Nanobody variants against an Actinomycetota peroxiredoxin

The binder covers a patch of helices and loops on a peroxiredoxin from Actinomycetota, where exposed leucine and phenylalanine side chains lie among arginines and glutamates. All structures and outcomes here come from computation, not from laboratory measurement.

Target sequence: MSKAAISLTTGLEDAEKVTVAFLVAVGAAEAGRETLMFLTKEAVRLAVEGFPRAVACDGCPPLSDLMDRYAAAGGRYIACGVCVKAKAIDAATLLPNAEVAGTVQLWEWIGDEGATTFSF

Starting nanobody: EVQLVESGGGLVQPGRSLTLSCAASGFTVGNNFMGWYRQAPGKQRELVAAIVGSSIYYADSVKGRFTISRDNAKNSIYLQMNSLRPEDTALYYCAADPRDRSSEFYWGQGTQVTVSS

A model of the two together, with the target as the first chain:
């Protein structure tokens, strides 16, 4: 089954987009795809323990529930290292299934197999 | 018992500054999520600024004008609000999500900021 890579650039400023991106990522991971969310710009804050609690919208499933399902299904994050540094994010506060890395690690993860990709 | 007590609100003229304070008790502010939200009449509550560890978020509407800070010795957070505008008029709430508590999100009672000529 092919890998899935979800690129997300938006964070606390657009709760609906974040929720949709997570619905897609959870769907891929629970279907048994090896799944990675590549977080850049404001989205890197979503990998920081605590910040996702600020994501809410009317009619949206709780983001914490989606994130728990994602982790349980083996989902992972790469938080872009350039963005983490630029925003002075403390790497010690990142979620257990998140790592600080860059595009080299993203392309190593994708590998020769390729991946189905979505961008948000 | 977790308690968040805001202070520092008031009536000010446009272009002036205010500093809001939030004193926490019942948990250690430390590296926990702490945030400032605001709610204007007829609008939804919105996140203005937040701090988790050394990581800080600002809403676009306040970037460059507002500064969130933490003083662990006083178990408090602050919001320095510069260059205030009439659209900053709102009830400002302190919020916390302490990691050493179960999944509870805590709110203060709020402090009113009114920016008017």
């Amino acid at each position: 089954m092919s890998k899935a890579a979800i690129s997300l650039t938006t964070g606390l400023e657009d709760a609906e987009k974040v929720t949709v991106a997570f619905l897609v990522a959870v769907g891929a991971a629970e279907a048994g795809r090896e799944t990675l969310m590549f977080l850049t710009k404001e989205a890197v804050r979503l990998a920081v323990e605590g910040f996702p609690r600020a994501v809410a919208c009317d009619g949206c499933p709780p983001l914490s529930d989606l994130m728990d399902r994602y982790a349980a299904a083996g989902g992972r994050y790469i938080a872009c290292g350039v963005c983490v540094k630029a925003k002075a994010i403390d790497a010690a506060t990142l979620l257990p299934n998140a790592e600080v890395a860059g595009t080299v690690q993203l392309w190593e993860w994708i590998g020769d197999e390729g991946a189905t990709t979505f961008s948000f | 018992e977790v308690q968040l007590v805001e202070s520092g609100g008031g009536l000010v003229q446009p272009g002036r500054s205010l500093t809001l304070s939030c004193a926490a008790s019942g948990f250690t502010v430390g590296n926990n999520f702490m945030g400032w939200y605001r709610q204007a009449p007829g609008k939804q509550r919105e996140l203005v600024a937040a701090i988790v560890g050394s990581s800080i978020y600002y809403a676009d509407s306040v970037k460059g004008r507002f500064t969130i800070s933490r003083d662990n010795a006083k178990n408090s957070i602050y919001l320095q609000m510069n260059s205030l505008r009439p659209e900053d008029t709102a009830l400002y709430y302190c919020a916390a999500d302490p990691r050493d508590r179960s999944s509870e999100f805590y709110w203060g009672q709020g402090t009113q900021v009114t920016v008017s000529s």

Residues are numbered sequentially along each chain, not by an antibody scheme. At the start, the binding loops CDR1 and CDR2 gather around target Phe51, CDR3 meets target Arg53 and Glu49, and the framework reaches target Leu12 and Glu42. Each mutant is made from and compared with the baseline, the best design so far.

What does Y57M do in CDR2, where binder Tyr57 rests against target Leu12, Arg45 and Phe51?

Prediction: The change is strongly deleterious and is dropped. The mutant cannot be placed on the target with confidence, so its contacts are unknown. A flexible methionine may be a poor substitute for the broad ring.

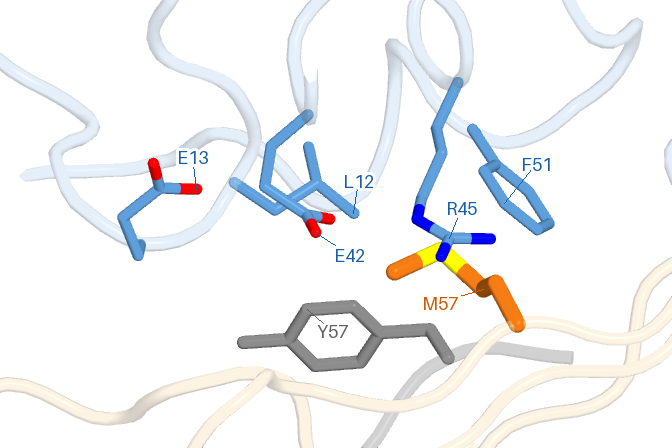
Y57M near target Leu12, Arg45 and Phe51, with the old side chain gray, the new one orange and target residues blue. Only one of the repeated predictions is pictured each time, with dashes for its possible hydrogen bonds; the text counts only contacts that most of the models share.

Binder Phe105, in CDR3, lies against target Arg53. How does F105L fare?

Prediction: Leucine is beneficial, and this mutant becomes the baseline. Leu105 only grazes Arg53, so added contact does not explain the gain. The smaller side chain may be easier to accommodate.

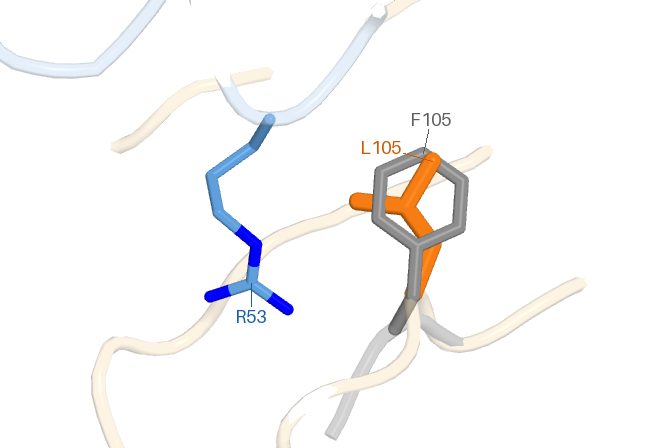
F105L beside target Arg53, with the old binder laid onto the new pose.

What follows from L105I, which replaces the binder leucine that grazes target Arg53 with its isomer?

Prediction: The complex is expected to be greatly destabilized, so Leu105 stays. Ile105 packs against Arg53, binder Gln44 gains a hydrogen bond to target Asp58, and binder Val52 meets target Val48. These added contacts do not account for the loss; branching next to the backbone may suit the loop poorly.

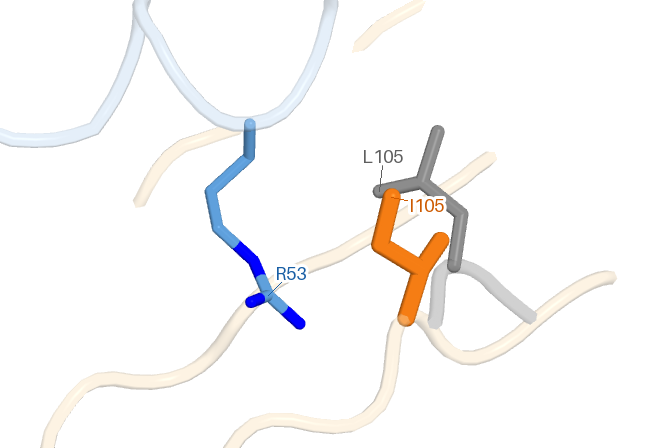
L105I beside target Arg53.

Binder Gly53, in CDR2, has no lasting contact with the target. What is the effect of G53H?

Prediction: The change is strongly beneficial and is carried forward. His53 hydrogen-bonds to both the backbone and the side chain of target Glu49 and leans on target Thr93. Its polar ring probably helps by reaching partners that glycine, with no side chain, leaves unused.

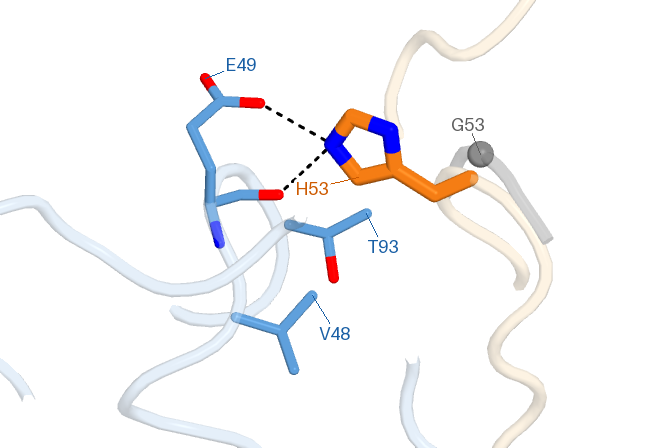
G53H with target Val48, Glu49 and Thr93.

With binder His53 in place, Leu105 still only brushes target Arg53. What does L105I do in this setting?

Prediction: Isoleucine is deleterious, and leucine is retained. Ile105 again makes fuller contact with Arg53. Losing in both backgrounds suggests that the trouble is its shape.

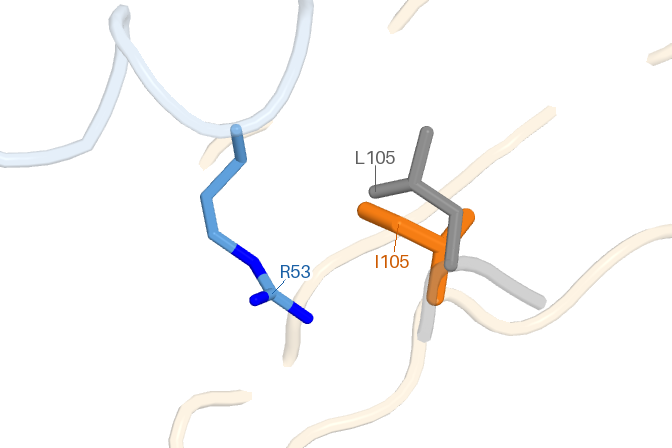
L105I in the His53 background, next to target Arg53.

How does the design respond to S54N in CDR2, where binder Ser54 lightly touches target Asp90?

Prediction: The change is neutral, and the baseline stands. Asn54 holds no consistent contact with the target, which suggests that the touch on Asp90 contributes little.

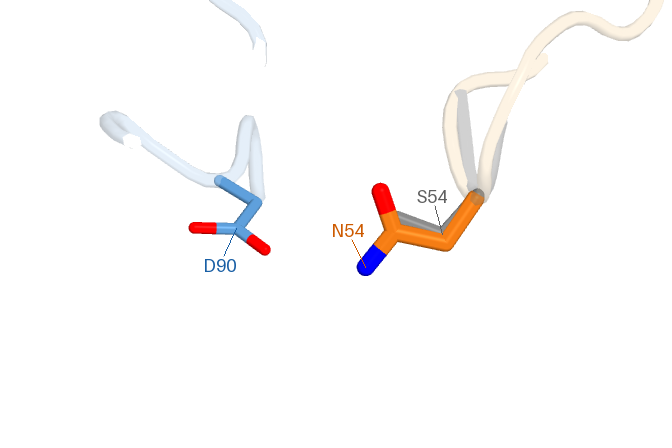
S54N near target Asp90.

What happens when L105Y replaces binder Leu105, with its glancing contact on target Arg53?

Prediction: Tyrosine is computed to destabilize the complex severely and is not kept. It lies against Arg53, while binder Arg99 gains packing on target Glu49 and binder Val52 loses target Gly50. As with phenylalanine, an aromatic ring here may be too bulky for the binder to settle well.

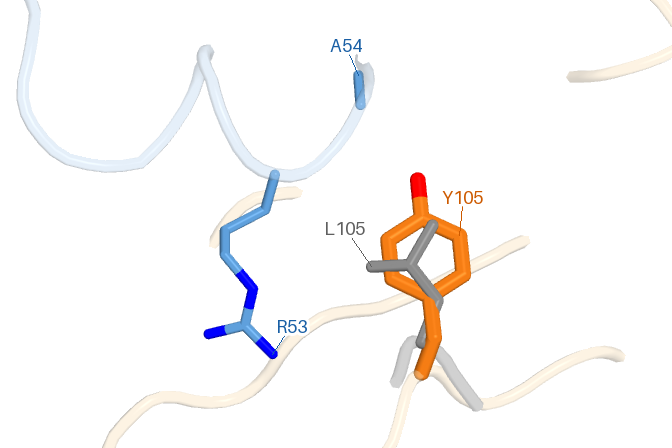
L105Y with target Arg53 and Ala54.

Binder Glu104, in CDR3, hydrogen-bonds through its backbone to target Arg53. What does E104Y do?

Prediction: The effect is neutral, so Glu104 remains. Tyr104 keeps the backbone bond and touches target Pro62. Binder Ser102 gains a backbone bond to Arg53, and binder Ser103 meets Pro62 and hydrogen-bonds to target Asp65. The extra contacts bring no clear advantage.

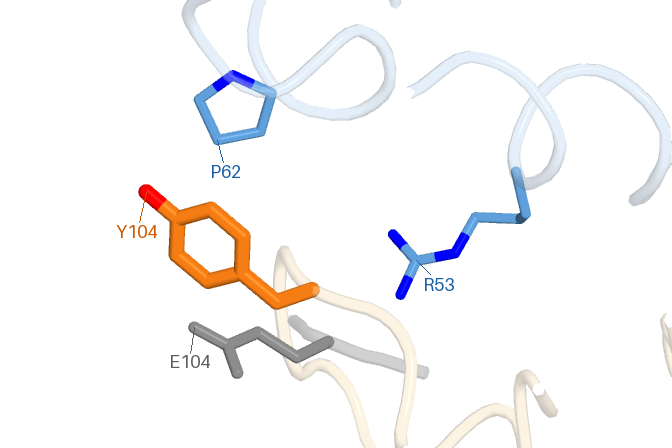
E104Y with target Arg53 and Pro62.

In CDR1, binder Phe33 now sits against target Phe51, Arg53 and Ala54. What comes of F33L?

Prediction: Leucine is expected to stabilize the complex and joins the baseline alongside His53 and Leu105. It touches the same target residues, so the contacts alone give no reason. A smaller hydrophobic group may fit this space more comfortably.

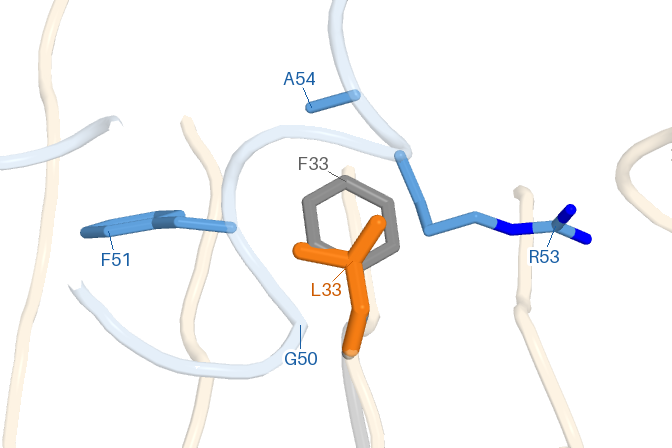
F33L among target Gly50, Phe51, Arg53 and Ala54.

What is the effect of V52Y in CDR2, where binder Val52 covers target Gly50 and Phe51?

Prediction: This mutant is strongly deleterious, and Val52 is retained. Tyr52 keeps those contacts and bonds to the backbone of target Glu49. Binder Gln44, Tyr57 and Trp107 gain contacts with target Glu16, Glu42 and Ala56, respectively. However, binder His53 loses its bonds to Glu49 and its packing on target Thr93, so the large ring probably displaces a more valuable neighbor.

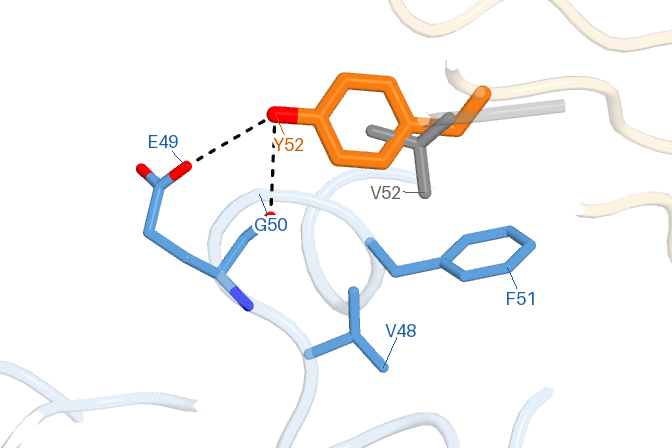
V52Y with target Val48, Glu49, Gly50 and Phe51.

Binder Ile56, in CDR2, makes a backbone hydrogen bond to target Arg45. How does I56M compare?

Prediction: Methionine is neutral and is not adopted. The bond persists, as is reasonable for an interaction made by the main chain.

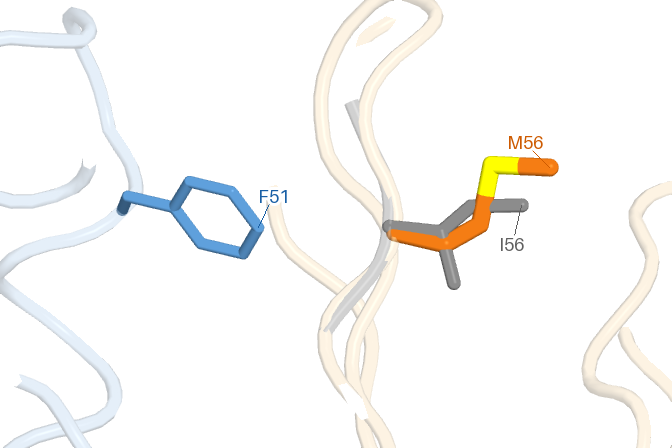
I56M near target Phe51.

What does S102D do in CDR3, where the backbone of binder Ser102 bonds to target Arg53?

Prediction: Modelled stability is essentially unchanged, and serine stays. Asp102 preserves the bond, and binder Tyr57 picks up contact with target Glu42. The new negative charge forms no salt bridge with the arginine, which may be why it adds nothing.

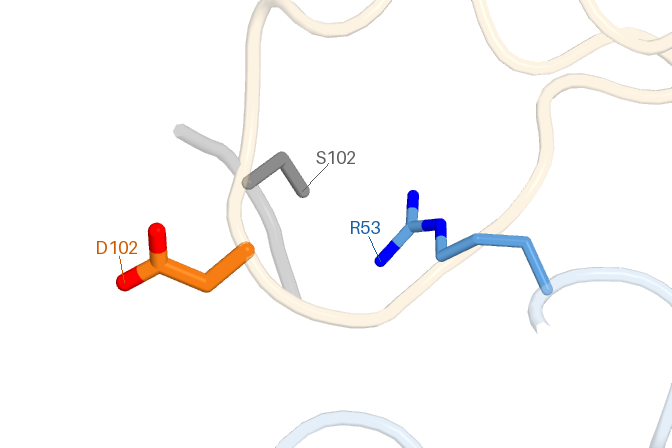
S102D beside target Arg53.

Binder Leu33 nestles against target Phe51, Arg53 and Ala54. How does L33W fare?

Prediction: Tryptophan is highly deleterious, leaving Leu33 in the baseline. No reliable bound arrangement emerges, so there are no new contacts to read. Crowding is a plausible cause, since leucine also outperforms phenylalanine here.

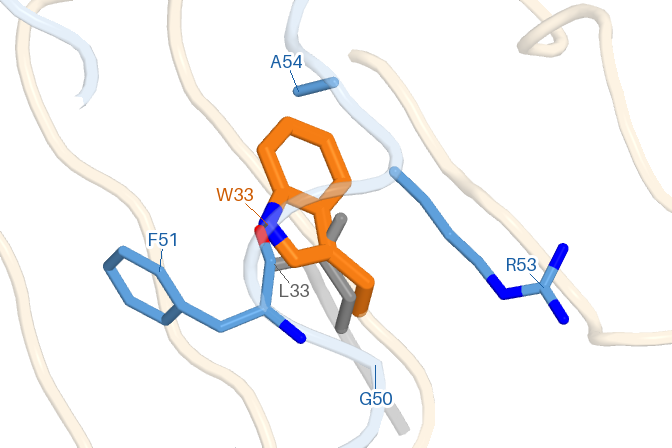
L33W with target Gly50, Phe51, Arg53 and Ala54.

What if S102V puts a hydrophobic side chain at binder Ser102, whose backbone bonds to target Arg53?

Prediction: The result is neutral, and the baseline is unchanged. Val102 keeps its backbone bond, although binder Glu104 loses its own to Arg53. Serine, aspartate and valine perform alike, so this side chain appears to matter little.

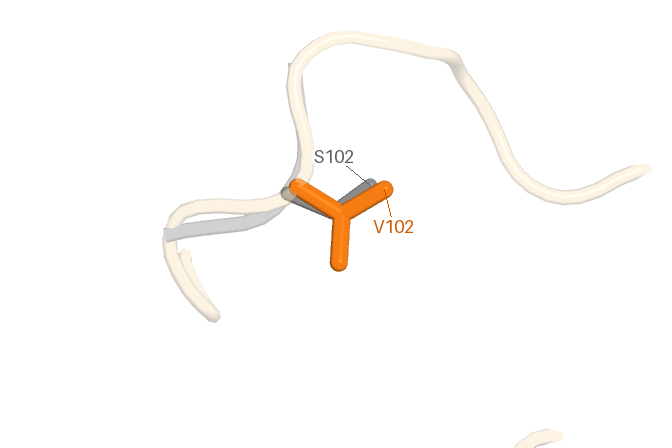
S102V, with no target residue close enough to be drawn.

Binder Tyr57 now contacts target Leu12, Glu13, Arg45 and Phe51 and hydrogen-bonds to the Glu13 backbone. What follows from Y57E?

Prediction: The modelled complex is sharply destabilized, and tyrosine stays. Glu57 still touches Leu12, Arg45 and Phe51 and forms a salt bridge with Arg45, but it lacks the backbone bond and sits near the like charges of target Glu13 and Glu42. Binder Leu33 also loses Phe51. Repulsion and loss of the ring probably outweigh the salt bridge.

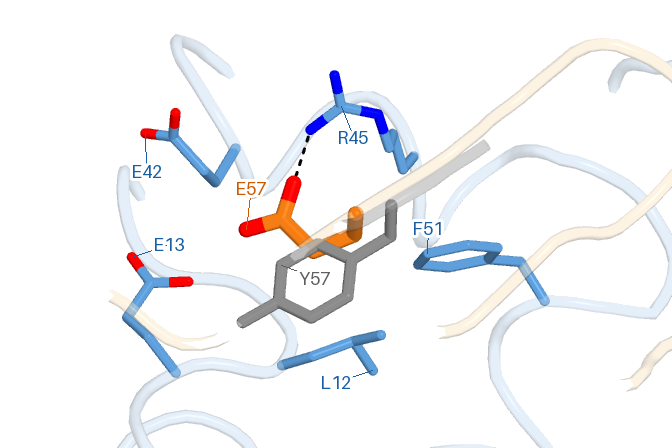
Y57E among target Leu12, Glu13, Glu42, Arg45 and Phe51.

What does I56T do, placing a small polar residue where the backbone of binder Ile56 bonds to target Arg45?

Prediction: Threonine is neutral, so isoleucine remains. The bond survives, as it does with methionine, supporting the idea that this position contributes mainly through its backbone.

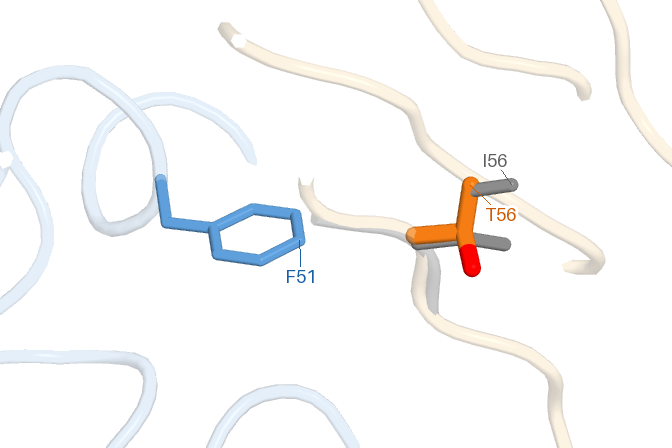
I56T near target Phe51.

Binder Tyr57 spans target Leu12, Glu13, Arg45 and Phe51 and bonds to the Glu13 backbone. How does Y57L compare?

Prediction: The change is strongly deleterious and is set aside. Leu57 reaches Leu12, Arg45 and Phe51 but not Glu13, and binder Glu104 loses its backbone bond to target Arg53. Hydrophobicity alone seems unable to replace tyrosine's long, flat ring and hydroxyl group.

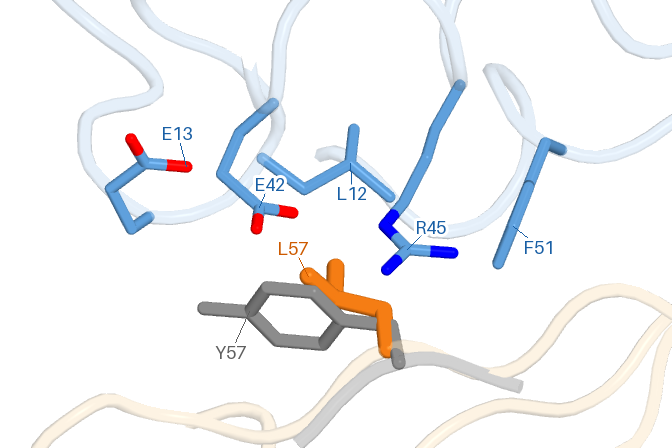
Y57L among target Leu12, Glu13, Glu42, Arg45 and Phe51.

The best design overall is F33L/G53H/F105L. It has a confidently modelled interface and is predicted to form a far more stable complex than the starting nanobody.

Final sequence: EVQLVESGGGLVQPGRSLTLSCAASGFTVGNNLMGWYRQAPGKQRELVAAIVHSSIYYADSVKGRFTISRDNAKNSIYLQMNSLRPEDTALYYCAADPRDRSSELYWGQGTQVTVSS

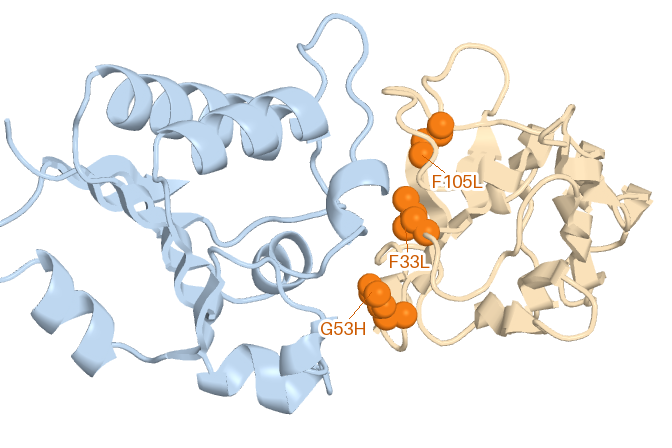
The whole final complex, with the target pale blue, the binder pale orange and the side chains that differ from the start as orange spheres.

The predictions favor a binder that fits closely around target Phe51 and makes hydrogen bonds at the edges of that patch. In CDR2, this means tyrosine at position 57, spanning target Leu12, Arg45 and Phe51 while bonding to the Glu13 backbone, and histidine at position 53, engaging target Glu49 and Thr93. A compact valine at binder position 52 appears to leave that histidine room. Leucine is preferred at binder positions 33 and 105, both of which rest against target Arg53 in the final complex.

Around this core, binder Asp97, Arg99 and Lys63 form salt bridges with target Arg53, Glu49 and Glu42, respectively. Binder Tyr37 bonds to the backbone of target Ala54, and binder Leu47 and Ser55 touch target Leu12 and Phe51, though no mutant tests any of these residues. The binder's backbone holds target Arg45 at position 56 and target Arg53 at positions 102 to 104, and the side chains tried at 54, 56, 102 and 104 make little difference.

The predictions disfavor aromatic bulk at binder positions 33, 52 and 105, isoleucine at 105, and aliphatic or acidic replacements for Tyr57. On this surface, they appear to reward side chains of suitable size and shape more than added contact alone.